# Editing a minibinder against a nuclear transport factor 2 family protein

The target is a nuclear transport factor 2 family protein from Hyphomicrobiales.

Target sequence: MAKSTETITDANRTLMQQIFAGLAQGDGALLFESMTDDVRWRIIGTTNWSKTYEGKQAILRDMIGEVRAILAERIRLVPQRFIADGELVAVEARGDSVTKAGVPYRNEYCMVFRIVGDQIAEVTEYNDTQLIVTVFEDRATLKAGQ

Starting binder sequence: MELSKELKEEIERLIKETIKELNTFDFADIYFDVGYKLLKSGAISTPEETDAALKYIKKVLGKMGINPG

Computed backbone of the complex, before any changes:
């Protein structure tokens, strides 16, 4: 018997709540382990980070690993609200981290997760792109202005 | 998939190195740092290799009493 939309909605909300319980402490392991191999993670905007990362290896190599190289400690993503409807869960969250240079990085997010059979297949990350540019790209922008 | 003996030994070495370098016993710090180093060096490259390596990292960390969250 196929599950109802309401049952699927509740399961997906619970999964994301469990994932963000870890992320609130800076532990992204459950998030990463919950992704499909061919997951797509899109960061909106036109920054140097604003692209679609295709696959878990690209996310680990090009997103997670590169962010960890810049930040002094893991990003804690503290959830503010979960909005679930069927396959989709939108999570409003606030980030809390600091770069190795001592610059605070406290972005605000709305992350839309598409979940298929208890695995994350897609993520669209909405965030404050101006903050990304200010914290991560300022030197490159100054050089390009020369 | 089964990892080669050589890769298992490299993973164990990287775990010890990462603990020392980052002065950490935190699961997420070690798990992601070692996974990243393996990908960056080309020691793993396919999704199957990556999954197997990450599971092995988790297994080794578990034996050391280092667990998620």

All structures here are computer models, and the effects on binding are predicted from their interfaces rather than measured.

## The hydrophobic center and the neighboring arginines

The first variant puts glutamine in place of Phe32 in the binder's second helix and methionine in place of Leu54 in its third. Predicted binding is weaker than for the starting design, which is kept. The binder's Phe32 ring lies against target Gly28, Ala29, Phe32, Leu60, Ile64 and Arg68, a largely nonpolar patch that glutamine only grazes. Methionine retains leucine's contacts with target Phe32 and Leu60, so the lost ring is the likelier cause.

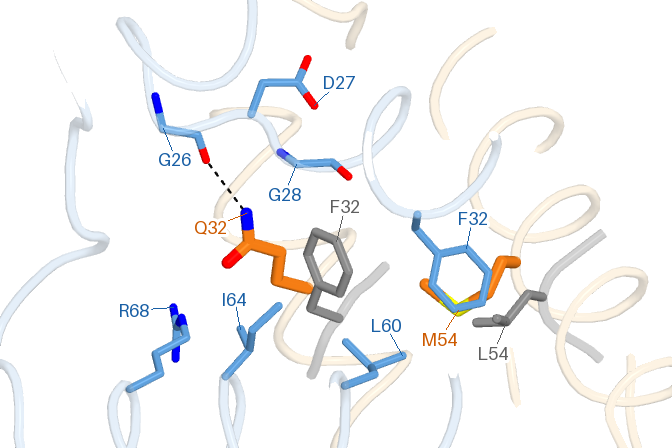
Glutamine in place of Phe32 and methionine in place of Leu54 near target Phe32, Leu60 and Ile64, with old side chains gray, new ones orange and target residues blue. The close-ups each come from a single predicted structure, whose polar contacts are dashed; the description keeps to bonds found in a majority of the models.

Phenylalanine in place of Ala28, glutamate in place of Asp29 and valine in place of Leu39, all in helix 2, are predicted to weaken binding greatly. Originally, Ala28 touches target Asp27, Asp29 forms salt bridges with target Arg68 and Arg74, and Leu39 rests on target Leu60 and Arg61. The variant cannot be placed reliably, so crowding by the larger side chains is only a guess.

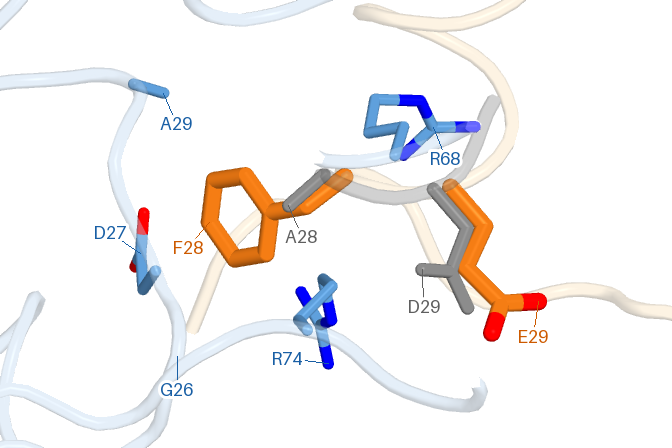
Phenylalanine in place of Ala28 and glutamate in place of Asp29, near target Asp27, Arg68 and Arg74.

With glutamate in place of Asp33 in helix 2 and lysine in place of Pro47 in helix 3, predicted binding is essentially unchanged, and neither edit is kept. Glu33 only brushes target Arg68, while Lys47 trades proline's contact with target Gln57 for a salt bridge to target Asp37. Losses elsewhere, including binder Tyr36's contact with target Arg61, may offset that gain.

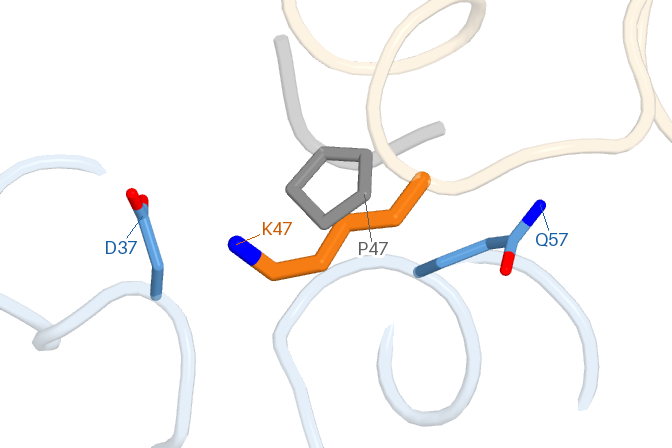
Lysine in place of Pro47, with target Asp37 and Gln57.

Lysine in place of Phe32, again with glutamate in place of Asp33, is predicted to diminish binding sharply. No trustworthy complex emerges. Since Glu33 is tolerated in the previous variant, the probable cost is putting a charge where the ring covers nonpolar surface.

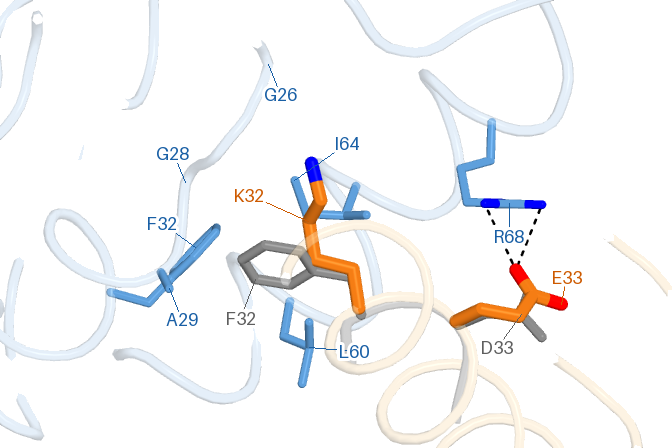
Lysine in place of Phe32 and glutamate in place of Asp33, near target Leu60, Ile64 and Arg68.

Next come aspartate in place of Phe27, leucine in place of Asp29 and leucine in place of Pro47, and predicted binding is much weaker. The binder's position is uncertain, but leucine cannot reproduce Asp29's salt bridges. Replacing Phe27, which touches target Ala29, may also bring an acid close to target Asp27.

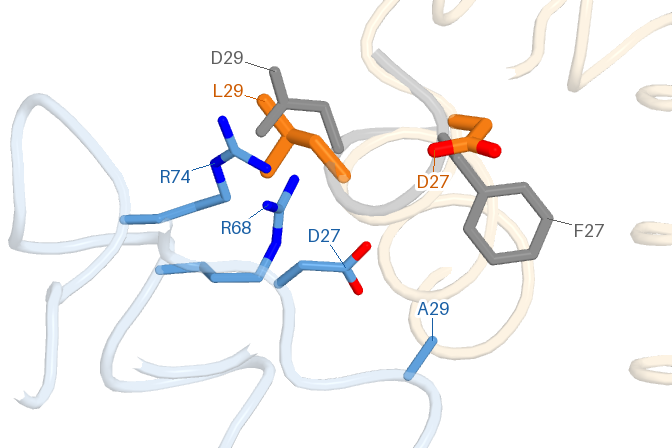
Leucine in place of Asp29 and aspartate in place of Phe27, overlaid on the earlier design's pose near target Asp27, Arg68 and Arg74.

Combining isoleucine in place of Phe32, threonine in place of Pro47 and tyrosine in place of Leu54 is predicted to weaken binding severely. Binder Phe32 and Leu54 both contact target Phe32 and Leu60, so reshaping the pair may spoil a shared fit, though there is no dependable model to check.

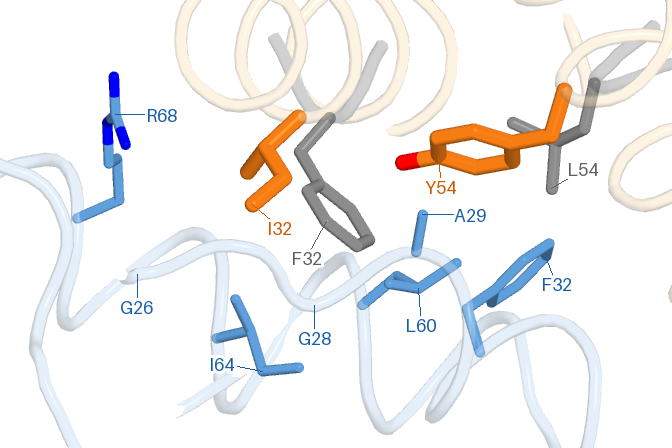
Isoleucine in place of Phe32 and tyrosine in place of Leu54, near target Phe32 and Leu60.

## Helix 3, the tail and the face of helix 2

Alanine in place of Glu48 and asparagine in place of Asp51, both in helix 3, join asparagine in place of the terminal Gly69. Predicted binding is stronger, and this becomes the best design so far. Asp51 has no lasting contact, whereas Asn51 hydrogen-bonds to target Asp37 and Lys56, plausibly because a neutral amide can approach an acid that repels aspartate. Position 48 stays off the target, and position 69 keeps its backbone hydrogen bond to target Asp27.

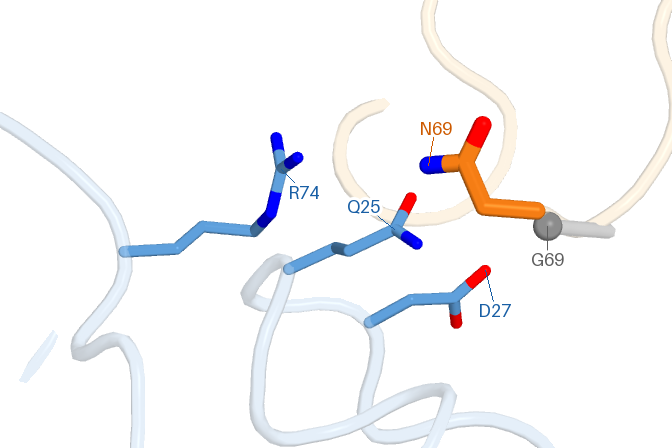
Asparagine in place of Gly69, with target Gln25, Asp27 and Arg74.

On that background, aspartate in place of Tyr31, phenylalanine in place of Tyr36 and tryptophan in place of Leu54 are predicted to diminish binding greatly. Tyr31 lies against target Ala29 and hydrogen-bonds to target Glu33, which could repel an aspartate. Tyr36 covers target Arg61 and Gly65, and Leu54 meets target Phe32. Without a credible bound structure, the cause remains open.

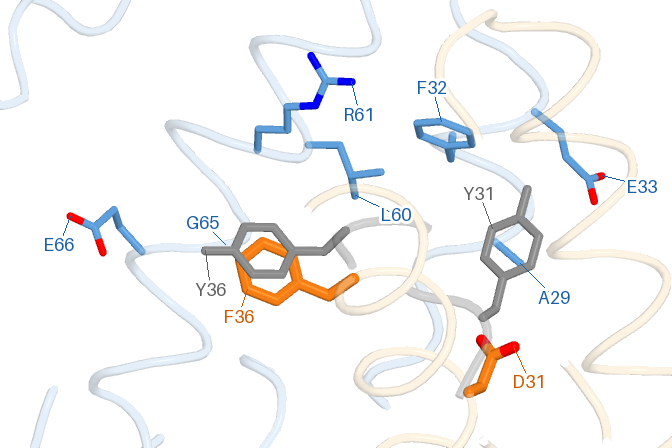
Phenylalanine in place of Tyr36 and aspartate in place of Tyr31, near target Glu33, Arg61 and Gly65.

Lysine in place of Glu9 in helix 1 accompanies two reversions, aspartate in place of Asn51 and glycine in place of Asn69. Together they are predicted to weaken binding. The hydrogen bonds to target Asp37 and Lys56 vanish, while position 69 keeps its backbone bond and position 9 has no steady contact either way. This supports a role for Asn51 without isolating it.

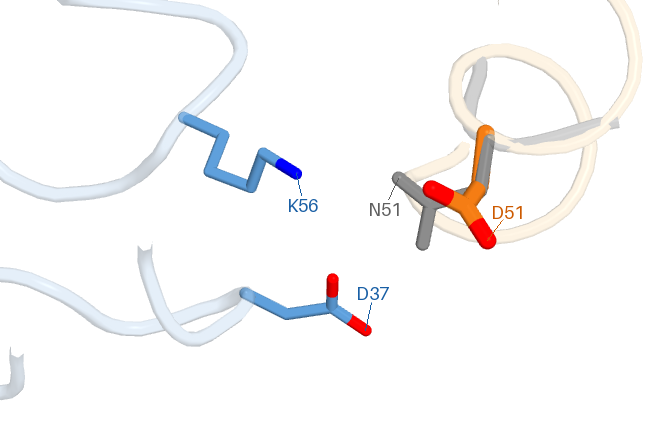
Aspartate in place of Asn51, with target Asp37 and Lys56.

With proline in place of Ala28 and isoleucine in place of both Thr46, in a loop, and Leu54, predicted binding is far weaker. The isoleucines keep the old contacts, but Pro28 loses alanine's contact with target Arg74. That arginine also switches its salt bridge from binder Asp26 to Asp33, suggesting that proline's rigid backbone disturbs the start of helix 2.

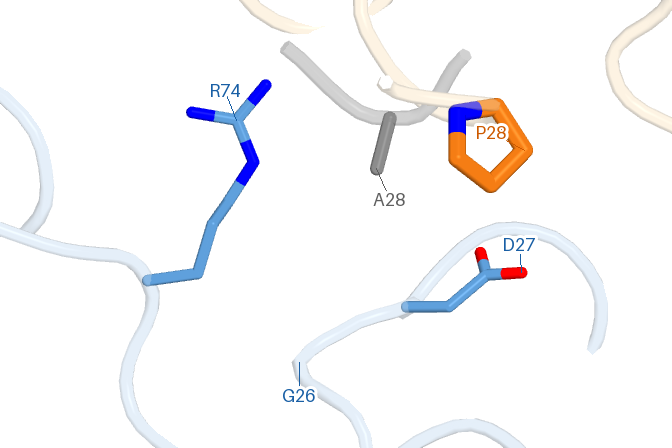
Proline in place of Ala28, with target Gly26, Asp27 and Arg74.

Along helix 2, alanine in place of Phe32, arginine in place of Tyr36 and phenylalanine in place of Leu39 are predicted to weaken binding drastically. The modelled placement is unreliable. Presumably alanine leaves the nonpolar patch uncovered, and the new arginine may be repelled by target Arg61.

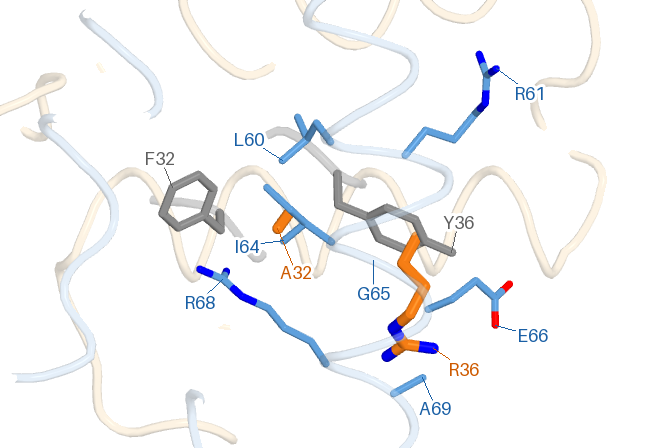
Alanine in place of Phe32 and arginine in place of Tyr36, near target Arg61, Ile64 and Arg68.

## The polar rim and its loops

Glutamate in place of Lys20 in helix 1 and arginine in place of Lys58 in helix 3 are predicted to boost binding, and both are carried forward. Arg58 keeps lysine's salt bridge to target Glu33, and position 20 has no regular target partner. Arginine's guanidinium may engage the acid better, but the contacts do not explain the gain.

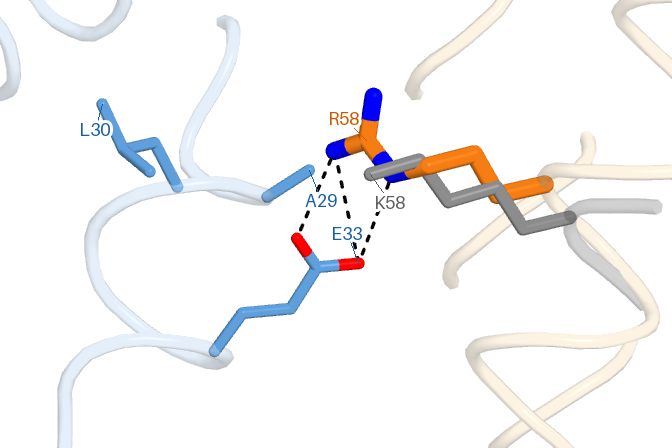
Arginine in place of Lys58, with target Ala29, Leu30 and Glu33.

For tyrosine in place of Leu39, serine in place of Thr46 and histidine in place of Arg58, predicted binding is much weaker. No convincing arrangement is found. Tyrosine may be too bulky for leucine's spot against target Gln57, Leu60 and Arg61, and the shorter, mostly neutral histidine is unlikely to sustain the bridge to target Glu33.

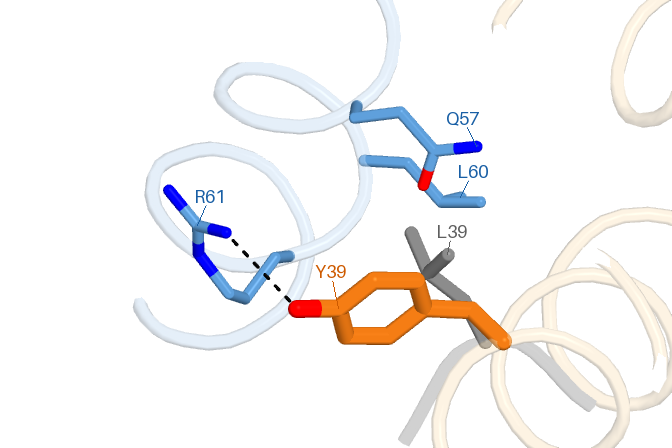
Tyrosine in place of Leu39, with target Gln57, Leu60 and Arg61.

Two loop edits, asparagine in place of Asp26 and threonine in place of Ser45, come with valine in place of Ile57 in helix 3. The set is predicted to strengthen binding and gives the best design so far. Asn26 exchanges a salt bridge with target Arg74 for a hydrogen bond and packing, Thr45 preserves the backbone bond to target Gln57, and position 57 stays out of contact. Binder Phe32 also gains contact with target Leu60, and binder Thr50 with target Phe32, so the benefit may come from closer seating overall.

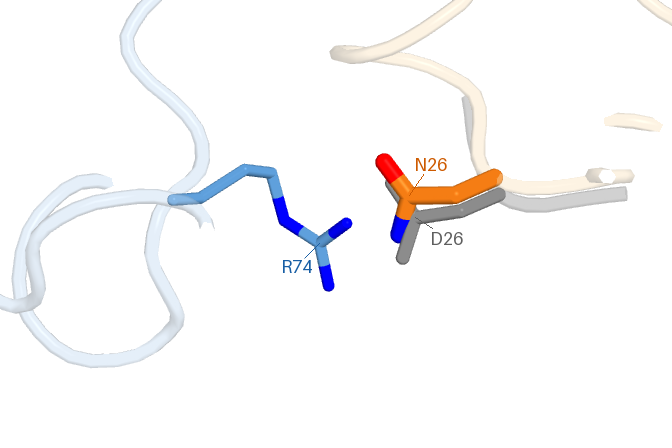
Asparagine in place of Asp26, with target Arg74.

## The aromatic residues of helix 2

Tyrosine in place of both Phe27 and Ala28 is predicted to diminish binding substantially. Tyr27 loses phenylalanine's faint contacts, while Tyr28 adds a hydrogen bond to target Asp27 and leans on target Ala29. Binder Tyr31 loses its own contact with that alanine, so the added bulk may displace useful packing.

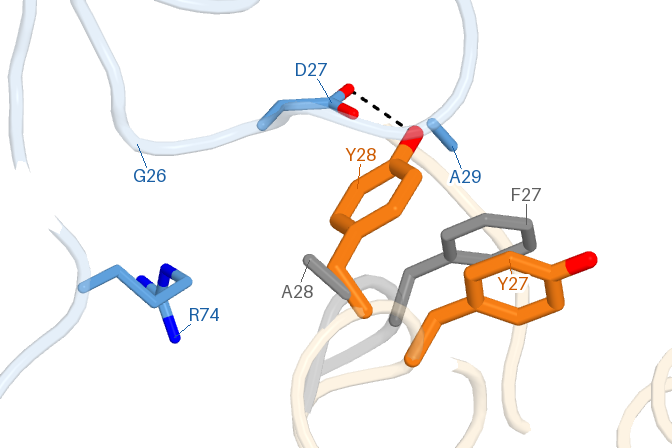
Tyrosine in place of both Ala28 and Phe27, near target Asp27, Ala29 and Arg74.

With tyrosine in place of Phe32 and asparagine in place of Arg58, predicted binding is far weaker. Tyr32 hydrogen-bonds to the backbone of target Gly28 and Ala29 but no longer packs against target Ala29 or Phe32. Asn58 scarcely reaches target Glu33. The new hydrogen bonds apparently do not repay the lost packing and salt bridge.

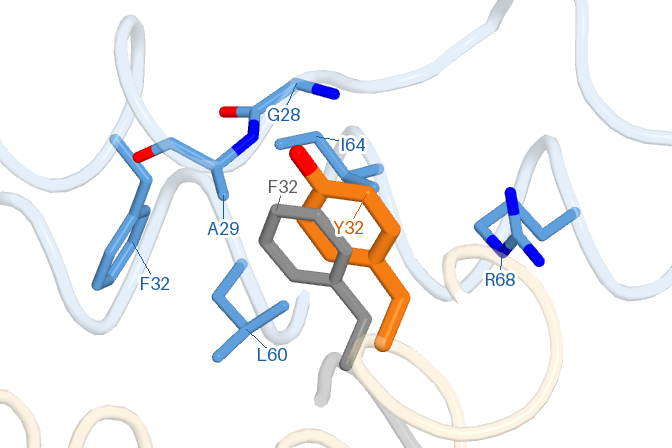
Tyrosine in place of Phe32, near target Gly28, Ala29 and Phe32.

Glutamine in place of both Asn26 and Phe32, with serine in place of Leu39, is predicted to weaken binding greatly. Gln26 lets go of target Arg74, and Gln32 retains only target Ile64 among the ring's partners. Ser39 still touches target Leu60, though with little nonpolar surface to offer. Both rim and center seem to suffer.

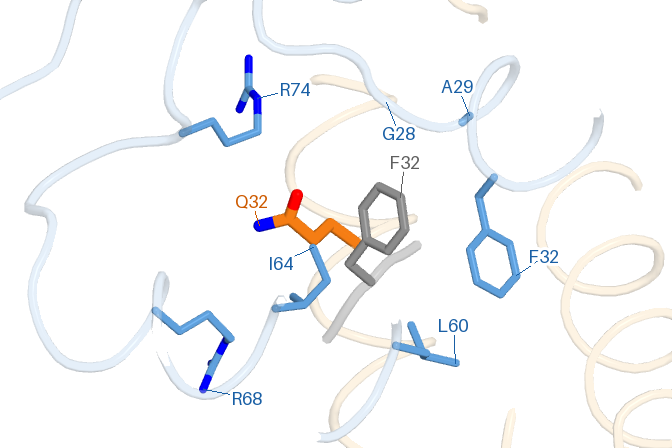
Glutamine in place of Phe32, near target Leu60, Ile64 and Arg68.

Threonine in place of Tyr31 and valine in place of Pro47 leave predicted binding much weaker. Valine keeps proline's contacts with target Asp37 and Gln57, but Thr31 reaches neither target Ala29 nor Glu33, and binder Phe32 slips off target Ile64. Losing tyrosine's long reach is the likelier explanation.

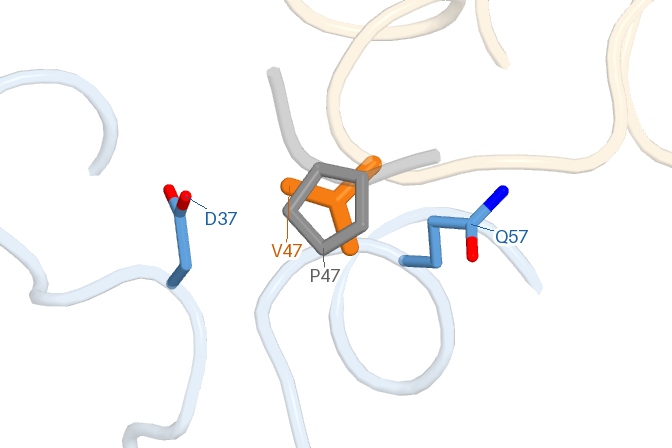
Valine in place of Pro47, with target Asp37 and Gln57.

## The whole interface

The best design overall carries Glu20, Asn26, Thr45, Ala48, Asn51, Val57, Arg58 and Asn69. Its interface is modelled with confidence, and its predicted binding is far stronger than the starting design's.

Final binder sequence: MELSKELKEEIERLIKETIEELNTFNFADIYFDVGYKLLKSGAITTPAETNAALKYVRKVLGKMGINPN

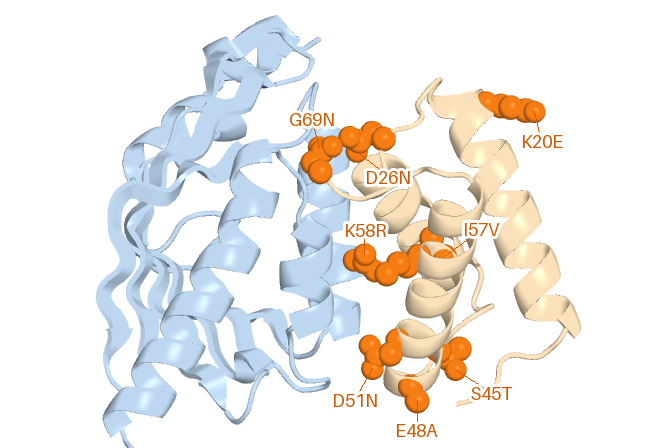
The final complex, with the target pale blue, the binder pale orange and side chains that differ from the start as orange spheres.

Every variant combines edits, so preferences at single positions are inferences. At the center, the predictions favor phenylalanine at binder position 32, covering the patch around target Phe32, Leu60 and Ile64. Variants with glutamine, lysine, isoleucine, alanine or even tyrosine there all fare worse. Around it they favor leucines at binder positions 39 and 54, tyrosines at 31 and 36, and a small alanine at 28.

At the rim, the predictions favor matched polar partners: binder Asp29 and Asn26 for target Arg74, binder Asn51 for target Asp37 and Lys56, a long positive side chain at binder position 58 for target Glu33, and the binder's loop backbone for target Gln57. They argue against bulk or proline at binder position 28, shortening Tyr31, reshaping the two leucines, or giving up central packing for extra hydrogen bonds.